# Fitting an Antibody Fv to a Heavy-Metal-Associated Domain

The surface this antibody covers consists of helical segments and their neighboring loops, where acidic and amide side chains mix with a few hydrophobic ones. It belongs to a heavy-metal-associated domain-containing protein from Bacillaceae. All structures and outcomes here are computed predictions, untested by experiment.

Target: MTEELTLYIKEAVDRSSIQNLESLLLKLNGVERALVDTQDGEVKITYDTNRISSTDVEETIRQNGFYLS

Starting Fv: VH: QVQLQQSGPEVVKPGASVKMSCKASGYNFRVYQTHWVRQKPGQGLDWIGYILPIADFTDYDEKFKGKATLTSDTSTSTAYMELSSLRSEDTAVYYCARLDYGPGGPPAYDYWGQGTLVTVSS VL: DIVMTQSPDSLAVSLGERVTMNCKSSQSVYSSHHKRNLLAWYQQKPGQSPKLLIYWASTRASGVPDRFSGSGSGTDFTLTISSVQAEDVAVYYCQQSGKGYTFGGGTKLEIK

Predicted structure:
């Protein structure tokens, strides 16, 4: 079952940091799409709930150097 | 309570392979990078590579591509490293370490295993 | 591939003396994303695994005594021990994590 998760990162990020975060998210087994908005730090993640939980997505983001609000 | 427990020492002949383990406890193993570091006798620290279990993703320093293979088993919270085609210069202690990149923290190794000594002798 | 150079290779001091050791990177290790230097210091006592001392160039890790401090920015970094104790006998390594994960060659500290 495919769902969308919306998260916000606290720090202003540049283009390379956005690309790194999107690349990280797309490596996760079960993540299908990931888009980060540089203006407000919104992160929209499309994922398969049978393969990955939203909690694990959030913890992975945190443990790889991003602050979520 | 965070702990990384590595497998015991290995003595092998040139040309052999060895697979060592790093069992994690006290944290969510699958969302942390586990890094591997070599220390030859009397020498400094060389980065080998890492694995991120939740992504089945590995990355290696160039000189270890084809020499080291990193895998993990999330059901047992264990990281593995296999070293192939061993030679005498591969004799070293091999450490695993957790990368702590949590809120406010840097990429830094906050917990290390005790090391696995691999001795390659003819 | 950032080369990390530590100096001196070794030093011997008396108990209670102030010690400095240096770490230089071939490129800046400053991260504009984190607004911090991606530089850590580790202590490795004889027969032990390395232990994290300092991260972000100047932040002490939990449980590390106040006598240890880190400073510097960009390419030039210093670890200082304000009053050396007997238990400080170790090799000290710097590490960058801005591009790859590269260690310096280490500085061995001994007590006279």
């Amino acid at each position: 079952m495919t769902e969308e998760l919306t998260l916000y990162i606290k720090e202003a990020v540049d283009r390379s940091s956005i690309q790194n975060l999107e690349s990280l998210l797309l490596k996760l087994n079960g993540v299908e799409r990931a888009l980060v908005d540089t203006q407000d730090g919104e992160v929209k993640i499309t994922y398969d709930t049978n393969r990955i939980s939203s909690t694990d997505v959030e913890e992975t983001i945190r443990q790889n150097g991003f602050y979520l609000s | 309570q965070v702990q990384l427990q590595q497998s015991g020492p290995e003595v092998v002949k040139p040309g052999a392979s060895v697979k060592m383990s790093c069992k994690a406890s006290g944290y969510n193993f699958r969302v942390y990078q586990t890094h591997w570091v070599r220390q030859k006798p009397g020498q400094g620290l060389d980065w080998i590579g890492y694995i991120l279990p939740i992504a089945d993703f590995t990355d290696y320093d160039e000189k270890f591509k084809g020499k080291a293979t990193l895998t993990s088993d999330t059901s047992t919270s264990t990281a593995y490293m296999e070293l192939s085609s061993l030679r005498s210069e591969d004799t070293a202690v091999y450490y695993c370490a957790r990368l702590d990149y949590g809120p406010g923290g840097p990429p830094a190794y906050d917990y290390w295993g005790q090391g696995t000594l691999v001795t390659v002798s003819s | 591939d950032i080369v990390m150079t530590q100096s001196p290779d070794s030093l011997a001091v008396s108990l209670g003396e102030r010690v400095t050791m240096n770490c230089k990177s071939s490129q800046s290790v400053y991260s504009s994303h984190h607004k911090r230097n991606l530089l850590a210091w580790y202590q490795q006592k004889p027969g032990q695994s390395p232990k994290l001392l300092i991260y972000w160039a100047s932040t002490r890790a939990s449980g590390v005594p106040d006598r240890f401090s880190g400073s510097g920015s960009g390419t030039d970094f210093t670890l200082t021990i304000s009053s050396v104790q007997a238990e400080d006998v170790a090799v000290y390594y710097c590490q960058q994590s801005g591009k790859g994960y590269t260690f310096g060659g280490g500085t061995k500290l001994e007590i006279k």

Residues are numbered sequentially along each chain. Each mutant is built from and compared with the template, the best design so far.

## Mutant 1

Heavy-chain V31→L/F57→E/G102→N alters all three heavy-chain CDRs. V31 packs against target E59, F57 lies against target K27, and G102 grazes target R62 and Q63.

The change seems to hurt predicted binding badly. No reliable binding pose emerges, and the blame cannot be divided among the substitutions.

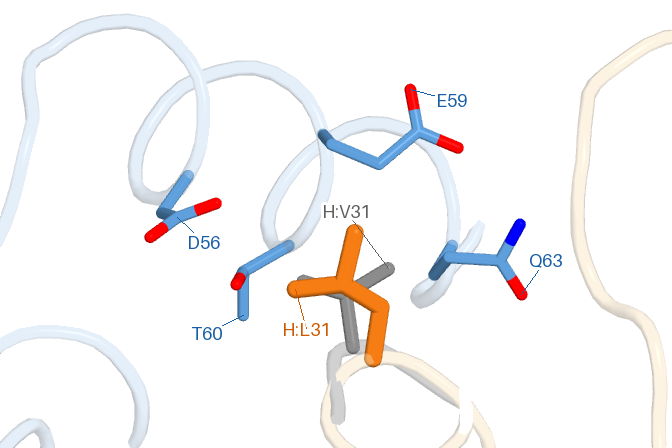
Heavy-chain V31→L beside target D56, E59, T60 and Q63, with the old side chain gray, the new one orange and target residues blue. The close-ups each come from a single predicted structure, whose polar contacts are dashed; the description keeps to bonds found in a majority of the models.

## Mutant 2

Heavy-chain V31→G removes only the CDR-H1 side chain that rests on target E59.

The predicted outcome is a greatly destabilized complex, with no dependable pose. Glycine offers no side-chain packing and loosens the backbone, so valine probably supplies contact, loop shape or both.

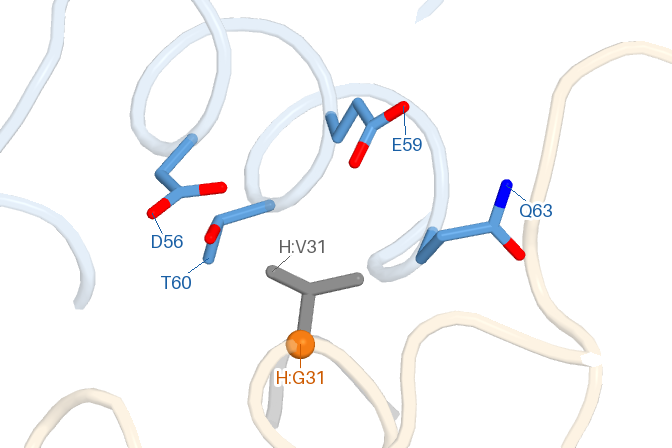
Heavy-chain V31→G, laid onto the earlier design's pose, with target D56, E59, T60 and Q63.

## Mutant 3

Heavy-chain V31→M/D56→Y/G102→N enlarges three residues. V31 contacts target E59, while heavy-chain D56 brushes target N29 and G102 brushes target R62 and Q63.

In terms of predicted binding, this is a long step backward. The pose is uncertain. Methionine may fit valine's space poorly, although the other substitutions could also be responsible.

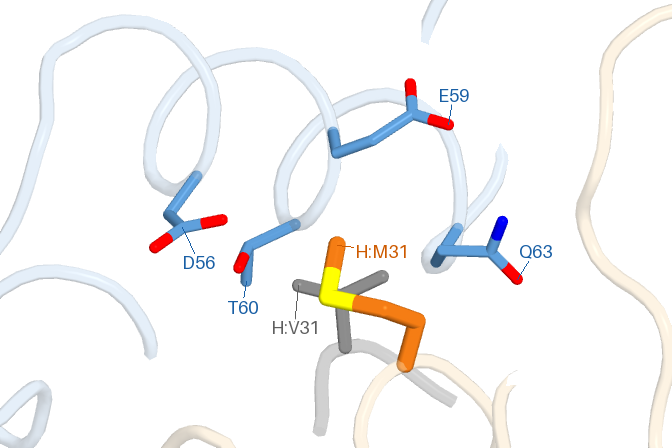
Heavy-chain V31→M with target D56, E59, T60 and Q63.

## Mutant 4

Heavy-chain Y101→L replaces the CDR-H3 ring that packs on target Q63, N64 and G65.

This substitution is predicted to preserve affinity, and the template stays. Leucine packs on target N64, and its backbone hydrogen-bonds to the backbones of Q63 and G65. Heavy-chain V31 and P103 gain contacts, while light-chain H34 loses its packing on target G65. The ring appears dispensable, perhaps because backbone bonds compensate.

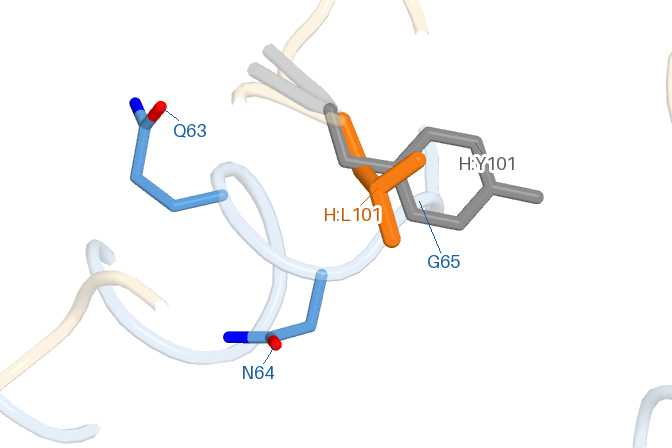
Heavy-chain Y101→L with target Q63, N64 and G65.

## Mutant 5

In heavy-chain V31→L/A55→V/F57→Q/G102→Q, the original V31 meets target E59, A55 meets target K27 and L28, and F57 also rests on K27. G102 skims target R62 and Q63.

Modelling places this mutant far below the template, without a convincing pose. Extra bulk at the already packed positions 31 and 55 may cause crowding, but neither is tested alone.

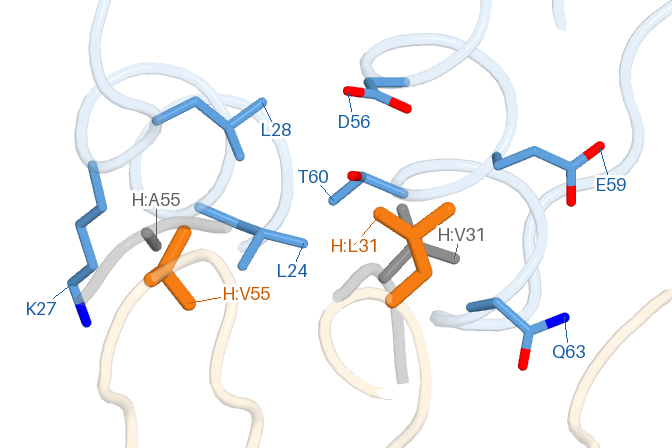
Heavy-chain V31→L/A55→V with target L24, K27, L28, D56, E59, T60 and Q63.

## Mutant 6

Heavy-chain D56→E lengthens a CDR-H2 acid that only just reaches target N29.

The substitution leaves predicted affinity about the same and is not kept. Glutamate hydrogen-bonds to target N29, and heavy-chain P103 gains packing on target R62. The new bond may do little more than replace one to water.

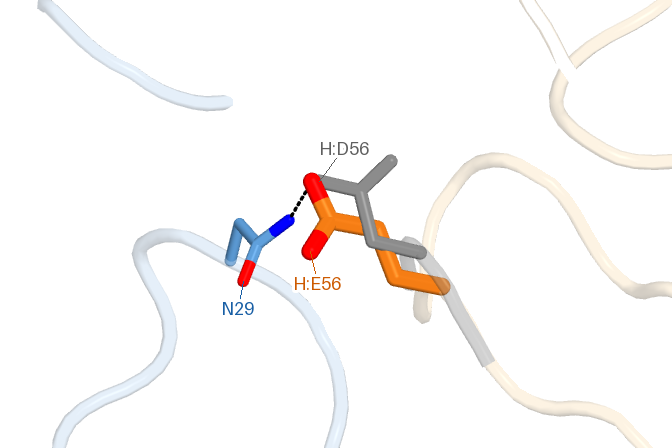
Heavy-chain D56→E with target N29.

## Mutant 7

Heavy-chain I54→F/G104→A is combined with light-chain S32→K. I54 packs on target I52 and D56, whereas G104 and S32 lightly contact target Y67 and D14, respectively.

The combination seems to hurt predicted binding severely, leaving no trustworthy pose. A rigid ring may not fit where isoleucine sits, although the other substitutions remain suspects.

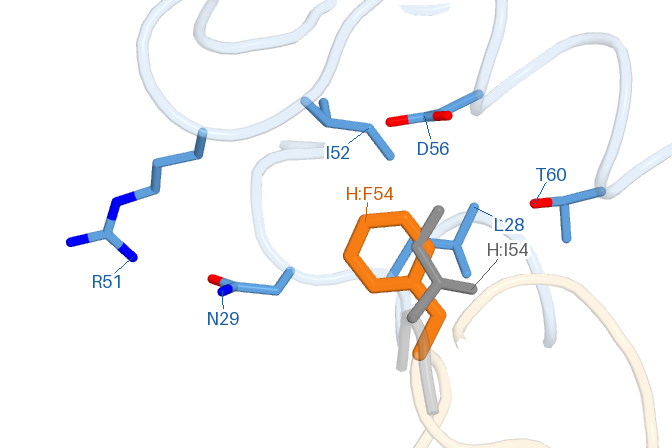
Heavy-chain I54→F with target L28, N29, R51, I52, D56 and T60.

## Mutant 8

Heavy-chain L99→F/Y101→F/P107→I accompanies light-chain H34→Y. L99 and P107 have no persistent target contact. Y101 covers target Q63, N64 and G65, and H34 also meets G65.

The computed outcome is a far less stable complex with no well-defined pose. Added bulk and the loss of a proline could reshape CDR-H3, but the cause is unresolved.

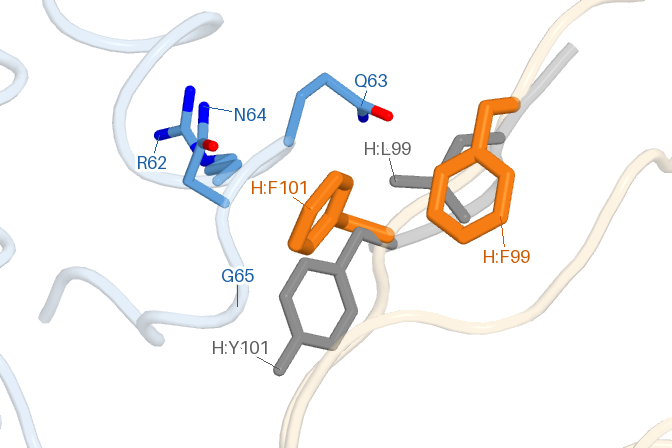
Heavy-chain L99→F/Y101→F with target R62, Q63, N64 and G65.

## Mutant 9

Heavy-chain Q33→G removes the CDR-H1 amide that hydrogen-bonds to target N64.

For predicted binding, this is a major step backward, and no credible pose remains. The lost bond may matter, but so may the gap and flexibility that glycine introduces.

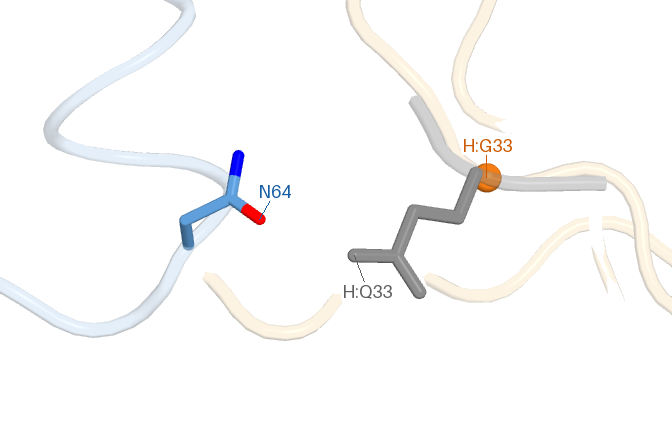
Heavy-chain Q33→G with target N64.

## Mutant 10

Light-chain G98→D adds an acid at a CDR-L3 position with no lasting target contact.

The substitution is predicted to enhance affinity, and this mutant becomes the template. Aspartate makes no stable target contact either. Heavy-chain V31 gains packing on target T60 and P103 on target R62, but both contacts also arise in the neutral mutant 4, so they do not explain the gain. An indirect effect on loop shape is possible.

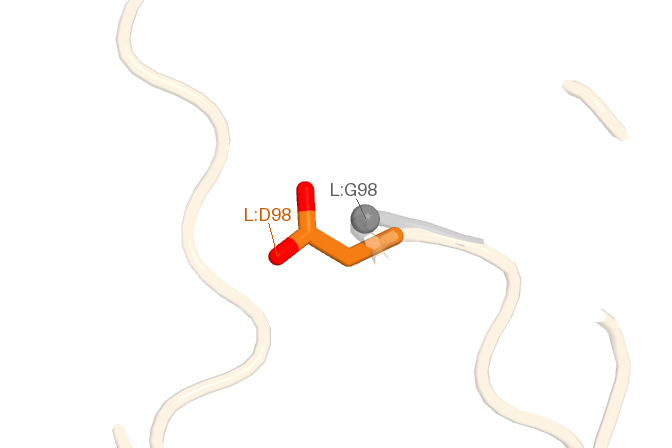
Light-chain G98→D, with no target residue close enough to be drawn.

## Mutant 11

Heavy-chain V31→Q/L52→W/Y101→L is paired with light-chain H34→T. V31 packs on target E59 and T60, and L52 grazes target L24 and N64. Y101 packs on target N64 and G65 and forms a backbone bond with G65, which H34 brushes.

The prediction places this mutant far below the template, with no settled pose. Since Y101→L is tolerated alone in mutant 4, suspicion falls on the others, particularly the loss of V31 and the bulky tryptophan.

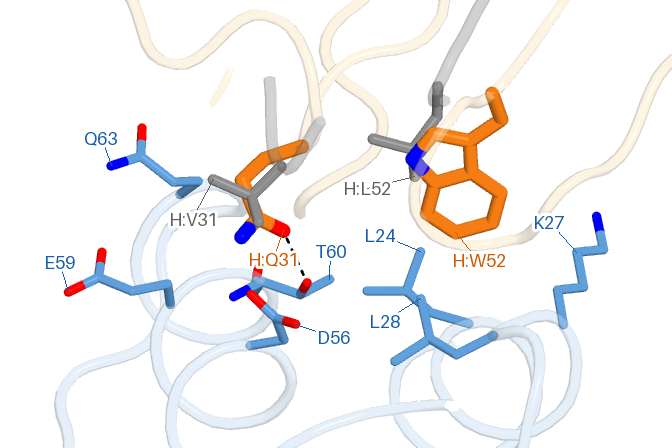
Heavy-chain V31→Q/L52→W with target L24, K27, L28, D56, E59, T60 and Q63.

## Mutant 12

Heavy-chain R30→Y/D100→F/G102→H introduces three rings. R30 packs against target D56 and forms a salt bridge with it. D100 skims target Q63, and G102 skims target R62 and Q63.

Together they raise predicted affinity, giving a new template. F100 packs on target Q63, Y30 only grazes target N29 and D56, and H102 has no consistent contact. Heavy-chain I54 and D56 gain hydrogen bonds to target N29.

The salt bridge disappears, as do the heavy-chain N28 bond to target E59, the Y101 backbone bond to target G65 and P103 packing on target R62. Closer seating of CDR-H2 may outweigh these losses, though no single substitution can be credited.

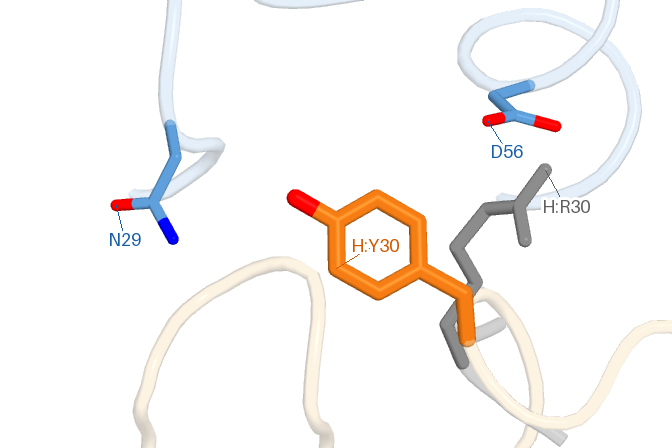
Heavy-chain R30→Y with target N29 and D56.

## Mutant 13

Heavy-chain L99→F/Y101→M comes with light-chain H34→F. L99 grazes target Q63. Y101 packs on target Q63, N64 and G65, with a backbone-mediated hydrogen bond to Q63. H34 packs on target G65 and Y67 and hydrogen-bonds to Y67.

The change seems to hurt predicted binding, so the template stands. F99 makes no sustained contact, M101 packs on target N64 and pairs with the G65 backbone, and F34 retains only G65. Heavy-chain H102 and P103 gain packing, but lost contacts with target Q63 and Y67 may count for more.

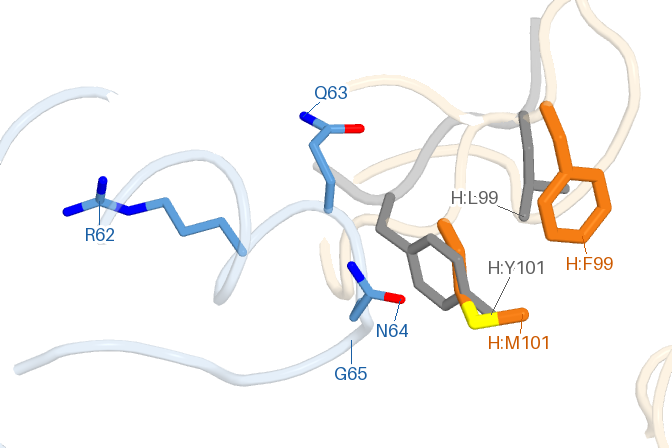
Heavy-chain L99→F/Y101→M with target R62, Q63, N64 and G65.

## Mutant 14

Heavy-chain F57→L/Y101→M/P107→K again comes with light-chain H34→F. F57 rests on target K27, and P107 has no regular contact. Y101 engages target Q63, N64 and G65, and H34 engages target G65 and Y67.

The predicted outcome is a more stable complex, which becomes the template. M101 packs on target Q63 and N64, with backbone hydrogen bonds involving Q63 and G65. L57 grazes target L24 and K27, K107 makes no steady contact, and F34 packs on target G65. Heavy-chain H102 and P103 gain packing on target R62, and P103 also on G65, while Q33 loses its bond to target N64 and F100 its packing on target Q63.

Mutant 13 shares Y101→M and H34→F, so the difference lies in retaining L99, adding F57→L/P107→K, or both.

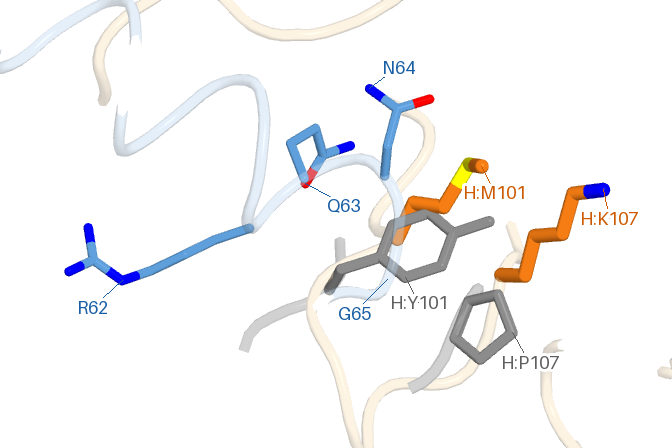
Heavy-chain Y101→M/P107→K with target R62, Q63, N64 and G65.

## Mutant 15

Heavy-chain M101→F replaces the methionine that packs on target Q63 and N64 and makes backbone hydrogen bonds involving Q63 and G65.

In terms of predicted binding, this is a step backward, and methionine is retained. Phenylalanine packs on target Q63, N64 and G65 but lacks those bonds. Light-chain H33 gains packing on target V13, while light-chain S32 loses its bond to target D14. In this template, a flexible side chain probably lets the backbone approach more closely than a ring does.

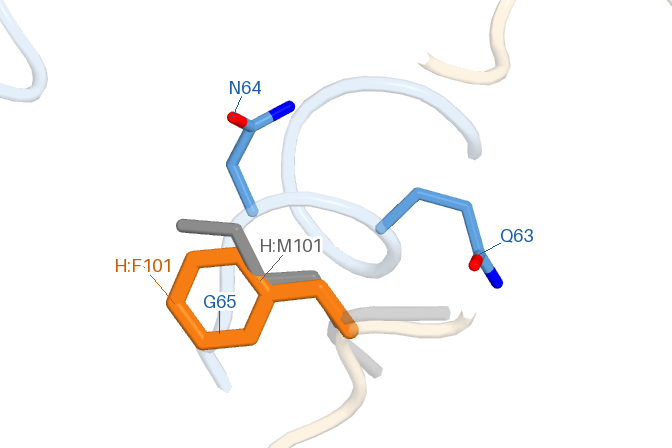
Heavy-chain M101→F with target Q63, N64 and G65.

## What the target favors

The best design is mutant 14, predicted to bind far better than the starting Fv and with a confidently modelled interface. It carries heavy-chain R30→Y/F57→L/D100→F/Y101→M/G102→H/P107→K and light-chain H34→F/G98→D.

Final Fv: VH: QVQLQQSGPEVVKPGASVKMSCKASGYNFYVYQTHWVRQKPGQGLDWIGYILPIADLTDYDEKFKGKATLTSDTSTSTAYMELSSLRSEDTAVYYCARLFMHPGGPKAYDYWGQGTLVTVSS VL: DIVMTQSPDSLAVSLGERVTMNCKSSQSVYSSHFKRNLLAWYQQKPGQSPKLLIYWASTRASGVPDRFSGSGSGTDFTLTISSVQAEDVAVYYCQQSDKGYTFGGGTKLEIK

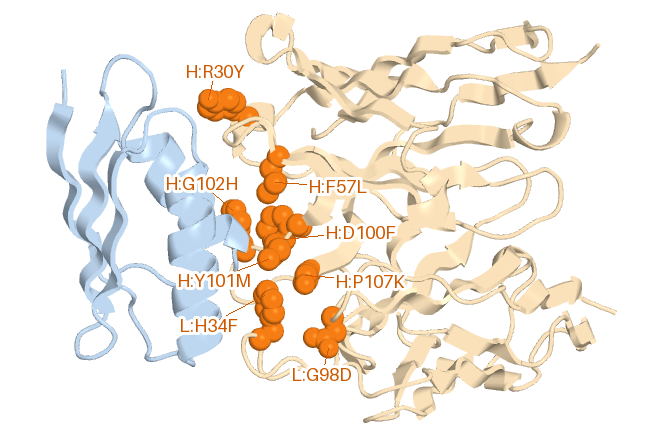
The final complex, with the target pale blue, the binder pale orange and side chains that differ from the start shown as orange spheres.

Along the target helix from D56 to N64, the predictions favor compact, branched heavy-chain V31 against D56 and E59. Every mutant replacing it fails, although only glycine is tested alone. The salt bridge from heavy-chain R30 appears expendable.

Around target K27, L28, N29 and I52, the favored design uses aliphatic heavy-chain I54 and A55 for packing, with the I54 backbone and heavy-chain D56 hydrogen-bonding to N29.

From target R62 to Y67, the predictions favor flexible heavy-chain M101 with its backbone bonds, supported by H102 and P103. Polar light-chain S32 and H33 bond to target D14 and S17, and light-chain D98 helps without steady contact.

The predictions argue against glycine at heavy-chain 31 or 33, against phenylalanine at 101 in the final setting and, more tentatively, against added bulk at 54, 55 or 99.